# Fitting a nanobody to a cyanobacterial protein

The nanobody covers a surface made of a proline-containing loop, a short stretch of strand, and a phenylalanine and a histidine from other loops. This surface belongs to a carboxypeptidase regulatory-like domain-containing protein from Cyanophyceae.

Target: MLSFNQAPIALVAIALTFSSTPTPAKPMQPCTPSIEPGITVTVADAKTKTALEARIVIQEGNFQETLRVQGATASGHTIYGGAFERPGRYTVTASLSGYQSTVLKDVQVYKAECHVATRRLEIKLKRAVSQ

Starting nanobody: EVQLVESGGGLVQPGGSLRLSCAASGYTISDLHVGWYRQAPGKGREFVAAINYFGITYYADSVKGRFTISRDNSKNTVYLQMNSLRAEDTAVYYCAAAEKGDTKTVYWGQGTQVTVSS

Folding the sequences together gives this model.
Amino acid sequence: MLSFNQAPIALVAIALTFSSTPTPAKPMQPCTPSIEPGITVTVADAKTKTALEARIVIQEGNFQETLRVQGATASGHTIYGGAFERPGRYTVTASLSGYQSTVLKDVQVYKAECHVATRRLEIKLKRAVSQ
Amino acid sequence: EVQLVESGGGLVQPGGSLRLSCAASGYTISDLHVGWYRQAPGKGREFVAAINYFGITYYADSVKGRFTISRDNSKNTVYLQMNSLRAEDTAVYYCAAAEKGDTKTVYWGQGTQVTVSS
Repeated sequence: MLSFNQAPIALVAIALTFSSTPTPAKPMQPCTPSIEPGITVTVADAKTKTALEARIVIQEGNFQETLRVQGATASGHTIYGGAFERPGRYTVTASLSGYQSTVLKDVQVYKAECHVATRRLEIKLKRAVSQ
Repeated sequence: EVQLVESGGGLVQPGGSLRLSCAASGYTISDLHVGWYRQAPGKGREFVAAINYFGITYYADSVKGRFTISRDNSKNTVYLQMNSLRAEDTAVYYCAAAEKGDTKTVYWGQGTQVTVSS
């Protein structure tokens, strides 16, 4: 009897017979529909650490945004947020009457796999001299 | 329990328009991130647009300028206005939601079919 160990590619055909029916159902689990802030800011008096409310502006080239209040910390610090899902390299300016403005340059916001990685900034403002 | 029900899908010619609706129950829509995703046969799910609890919107590059997401809090509903439709927009469109501050749990609707064909 001749060797039928060379049976036609029936052993290979096993790899061809997988019925990969599409998995029914729910869409694959992608990133959440959340819209994450690229930058959040809290502001405090540099000396007393007292919570302050300030105007926060971020800039990148022609893009400019005044950050909006998002909420408050448990200790009562107002949390400002913006650059929602917008990666970039920002200049951040905090200003308040009676205080010296603070400018933070080169605040880098990166996109992680799904959403921006939020840069949390705690800005301390110094009181204006002679004021 | 959050339930999301999509509607407004259908057959439309290229260049046409459709408006999708995502009605929520069991939760207040203004406390959610709400997004639209789409999935064509044999492809992975693709992000289309989202609106957060502040009303900030975000769009995939492929739909910017053609699609608009909006919210009507009085009807607990999010809309996707789709203009200038193309054959490549053909897909099942899913509404999805996440609670404020929760980056892991997603609630999904059942989907509505959009077919762009002459």

All structures and effects here come from computational prediction, not measurement. Numbering is sequential along each chain and follows no antibody scheme. Each step edits the best design so far, called the parent.

## Step 1: N52S

Binder Asn52 in CDR2 shortens to serine. Its contacts are unknown, since the starting design has no reliable placement on the target. Predicted affinity is essentially unchanged. The placement stays uncertain, and Asn52 remains.

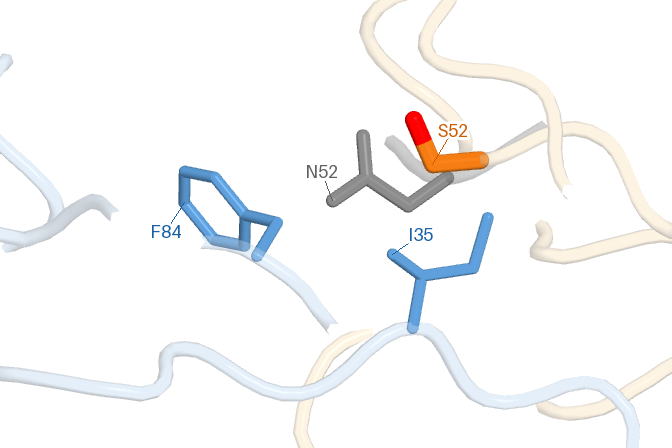
N52S near target Ile35 and Phe84, with the old side chain gray, the new one orange and target residues blue. Throughout, dashed lines are the polar contacts of just the one model drawn; some don't hold up in repeat predictions, and the text doesn't count them.

## Step 2: H33Y

In CDR1, binder His33, whose partners are also unknown, becomes a larger tyrosine. The variant is predicted to bind worse and is dropped. There is no trustworthy pose to explain why.

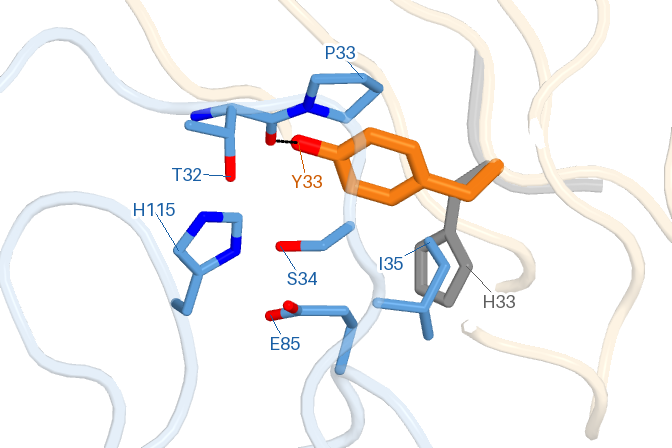
H33Y near target Thr32 through Ile35, with the old binder laid onto the new pose.

## Step 3: H33T/T57P/A98L

One residue changes in each CDR, none with established contacts. Computed binding goes down, so the parent stands. The geometry is still unresolved, and no single edit can be blamed.

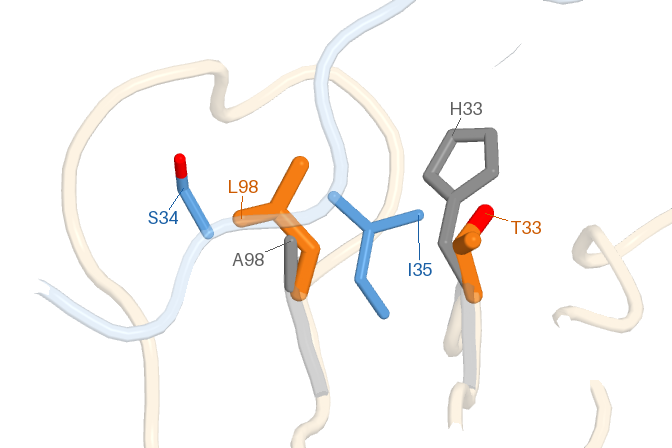
H33T and A98L near target Ser34 and Ile35, with the old binder superimposed on the new pose.

## Step 4: I56W

Binder Ile56 in CDR2, still without defined partners, becomes a bulky tryptophan. This underperforms in silico and is discarded. The indole may be too large, though the uncertain pose cannot confirm that.

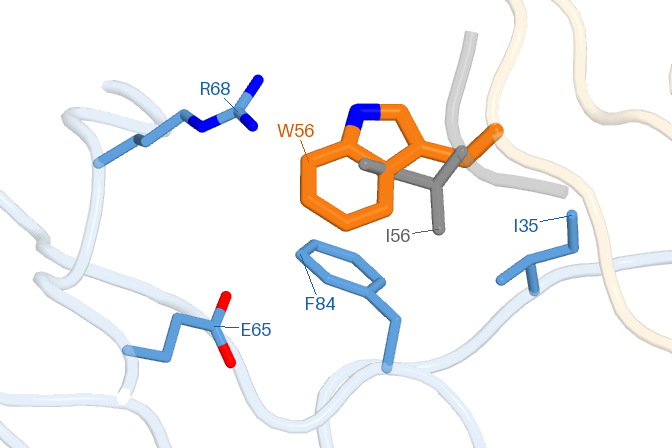
I56W with target Ile35, Glu65, Arg68 and Phe84.

## Step 5: V106A

Binder Val106 in CDR3, its contacts unknown, loses two methyl groups. Predicted affinity increases, and this becomes the parent. The nanobody now has a credible placement, with Ala106 against target Thr32. A smaller side chain plausibly lets the target loop settle closer.

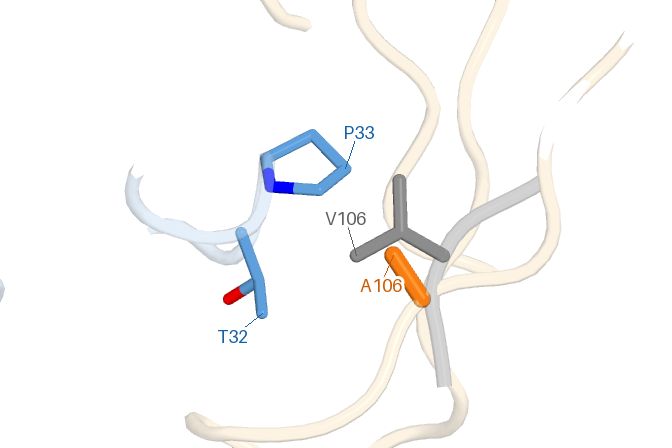
V106A beside target Thr32 and Pro33.

## Step 6: G35Y

Binder Gly35 in CDR1, which just grazes target Pro33, becomes tyrosine. Computed binding drops, and glycine stays. The pose turns unreliable again, perhaps because the new ring takes space the proline needs.

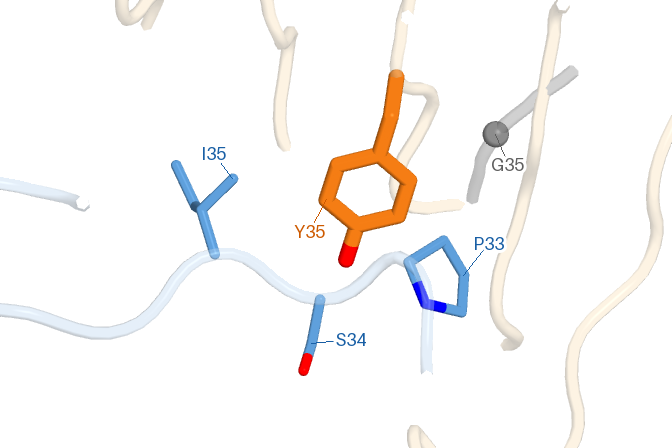
G35Y with target Pro33, Ser34 and Ile35.

## Step 7: F54L

Binder Phe54 in CDR2 rests against Gln70 on the target strand and is replaced by leucine. The variant is predicted to bind better and is carried forward. Leu54 only brushes target Arg68, Gln70 and Phe84, so added packing does not explain the gain. Removing the ring may ease the approach of CDR2.

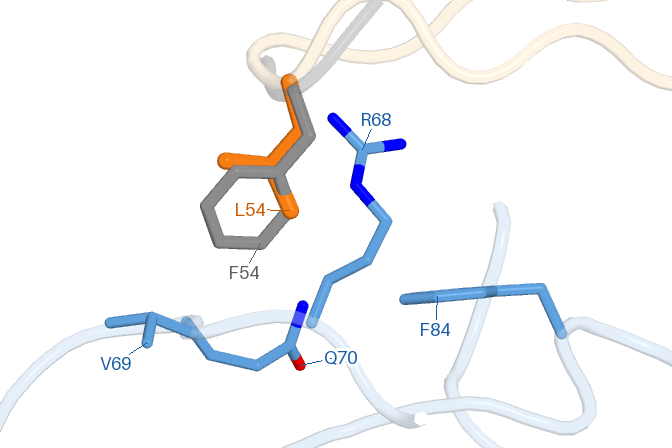
F54L with target Arg68, Val69, Gln70 and Phe84.

## Step 8: A50G/L54Y/A96V

Binder Ala50 lies against target Pro33 and Ile35, binder Ala96 meets the same proline, and Leu54 skims the target strand and Phe84. With all three changed, predicted affinity decreases, and the parent is kept. The variant cannot be placed reliably. Altered packing around the proline or the return of a ring at 54 could be responsible.

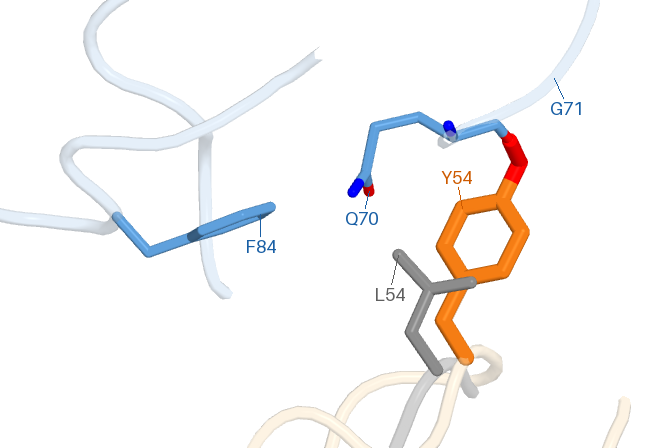
L54Y near target Gln70, Gly71 and Phe84.

## Step 9: H33P/I56V/A106E

Binder His33 lies along target Pro33, Ser34 and Ile35, hydrogen bonding to the Ile35 backbone. Binder Ile56 contacts target Arg68 and Phe84, while Ala106 meets target Thr32. Computed binding falls sharply, and the set is rejected. No dependable pose remains. Proline cannot make histidine's hydrogen bond, and glutamate adds bulk and charge where trimming helps, but these possible costs cannot be separated.

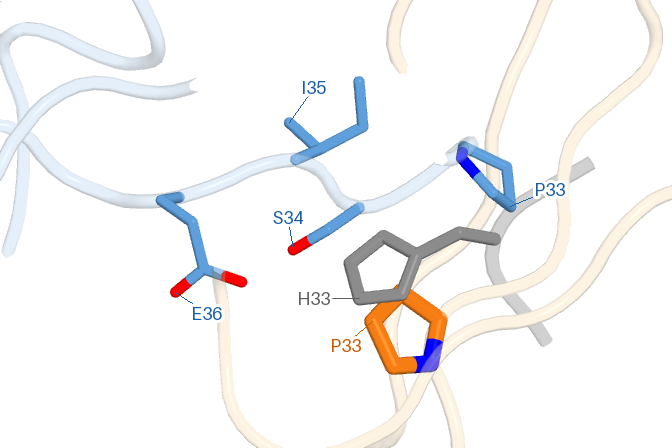
H33P beside target Pro33 through Glu36.

## Step 10: A98S/T103S

Two CDR3 residues become serine. Binder Ala98 sits on target Pro33, while binder Thr103 hydrogen bonds through its backbone to target Thr32 and touches target Glu36 and His115. The pair outperforms the parent in silico and is adopted.

Ser98 keeps the proline contact, and Ser103 loses only target His115. Over in CDR2, the Leu54 backbone gains a hydrogen bond to target Arg68. That suggests a small reseating of the nanobody, attributable to neither edit alone.

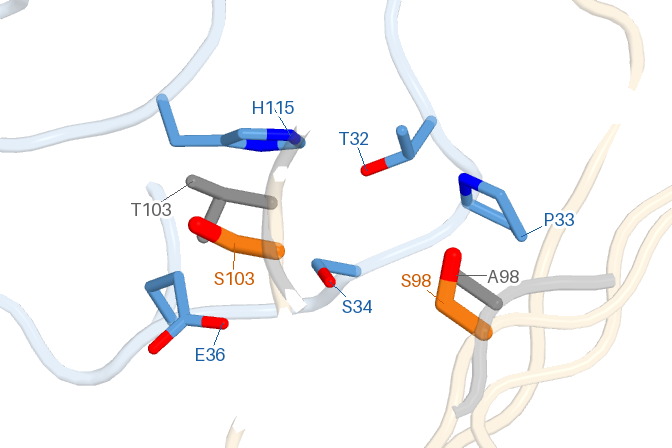
T103S and A98S with target Thr32, Pro33, Glu36 and His115.

## Step 11: H33D/I56V/Y58K

Binder His33 still holds the target loop from Pro33 to Ile35. In CDR2, Ile56 touches target Phe84, and Tyr58 lies against target Ile35 and Glu85. Predicted affinity increases greatly, giving a new parent.

Asp33 preserves the hydrogen bond to the target Ile35 backbone and touches Ser34, although it sits near the like charge of target Glu36. Val56 spans target Ile35 and Phe84, while Lys58 keeps only the Ile35 contact. A closer fit around that isoleucine may outweigh the repulsion. Credit belongs to the set, particularly as I56V also appears in the losing combination of step 9.

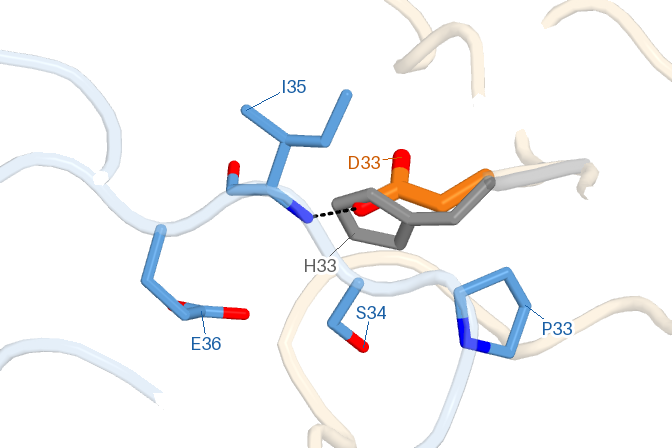
H33D with target Pro33, Ser34, Ile35 and Glu36.

## Step 12: N52M

Binder Asn52, which now touches target Ile35 and hydrogen bonds to its backbone, becomes methionine. This variant is predicted to bind far worse, so asparagine stays. Met52 reaches target Ile35 and Phe84 but lacks the hydrogen bond. Binder Leu54 also loses target Phe84, and Val56 and Lys58 both lose target Ile35. The longer side chain probably displaces its neighbours while removing a polar anchor.

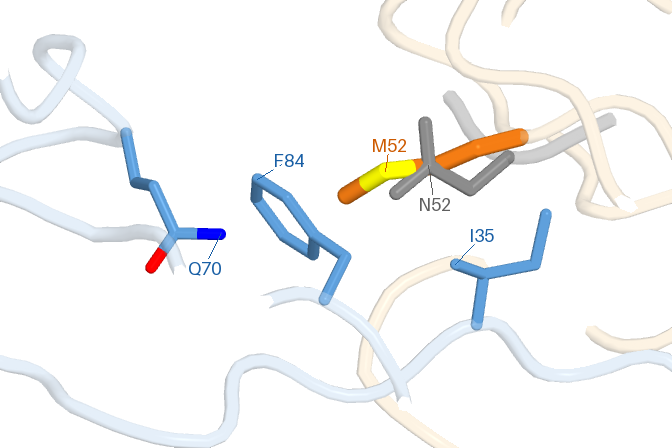
N52M with target Ile35, Gln70 and Phe84.

## Step 13: L54I

Binder Leu54 contacts target Gln70 and Phe84, with its backbone bonded to target Arg68. Swapping it for isoleucine leaves computed binding about level, and the parent stands. Ile54 loses the glutamine but keeps the other two partners, suggesting that the glutamine contact matters little.

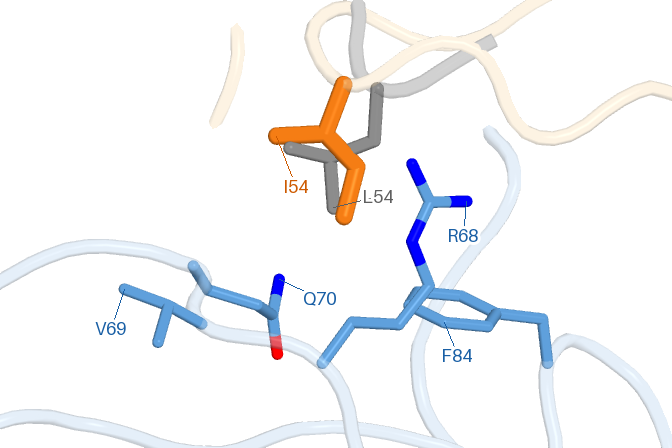
L54I beside target Arg68 through Gln70 and Phe84.

## Step 14: V34L/A50M/S98N

Three binder residues around target Pro33 grow. Val34 grazes it, Ser98 rests on it, and Ala50 touches both it and target Ile35. The combination underperforms by a wide margin in silico and is dropped.

Leu34 and Met50 keep the same partners, while Asn98 adds target Thr32 and Ser34, hydrogen bonding to the latter's backbone. However, binder Asp33 loses its hydrogen bond, Lys58 loses target Ile35, and Ala96 loses target Pro33. The combined bulk probably lifts the loop out of its seat.

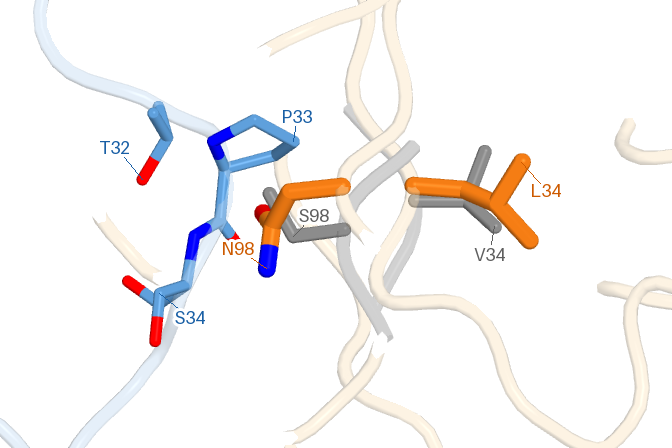
S98N and V34L near target Thr32, Pro33 and Ser34.

## Step 15: V34I/K58V

Binder Val34 lightly touches target Pro33, and binder Lys58 leans on target Ile35. With both replaced, predicted affinity decreases, so neither edit is kept. The new residues have the same partners, but binder Asn52 loses its hydrogen bond to target Ile35, and Val56 loses its packing there. Either edit may shift CDR2.

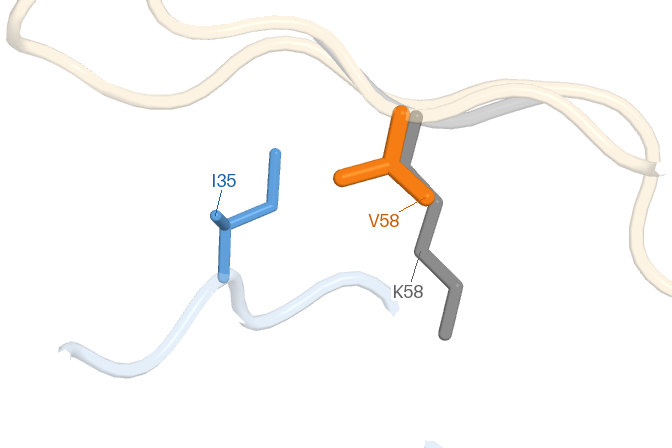
K58V beside target Ile35.

## The final design and what the target wants

The best design comes from step 11. It carries H33D/F54L/I56V/Y58K/A98S/T103S/V106A, has a confidently modelled interface, and is predicted to bind far better than the start.

Final nanobody: EVQLVESGGGLVQPGGSLRLSCAASGYTISDLDVGWYRQAPGKGREFVAAINYLGVTKYADSVKGRFTISRDNSKNTVYLQMNSLRAEDTAVYYCAASEKGDSKTAYWGQGTQVTVSS

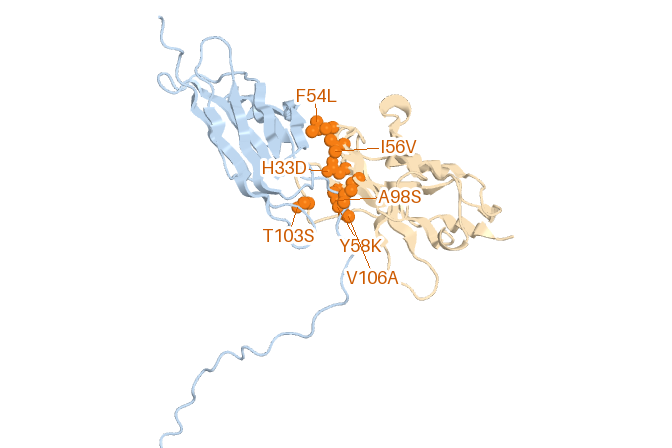
The whole final complex, with the target pale blue, the binder pale orange and side chains that differ from the start as orange spheres.

The predictions favor a binder that leaves room for the target loop from Pro30 to Glu36. Small binder residues, Ala50, Ala96 and Ser98, cradle target Pro33, with binder Gly35 leaving space nearby. Ala106 and the Ser103 backbone meet target Thr32. The unedited framework contributes too: Tyr37, Arg45 and Trp108 contact target Pro30, and Tyr37 hydrogen bonds to the backbone of target Cys31 and Thr32.

At target Ile35, the favored arrangement has short polar binder side chains, Asp33 and Asn52, bonding to the backbone, with Val56 and Lys58 packed alongside. Binder position 54 suits leucine or isoleucine, which touches target Phe84 while its backbone bonds to target Arg68.

The predictions argue against tyrosine at binder positions 33 and 35, aromatic rings at 54 and 56, a long nonpolar side chain at 52, and added bulk around target Thr32 and Pro33. Above all, they favor preserving both hydrogen bonds to the target Ile35 backbone over adding new contacts.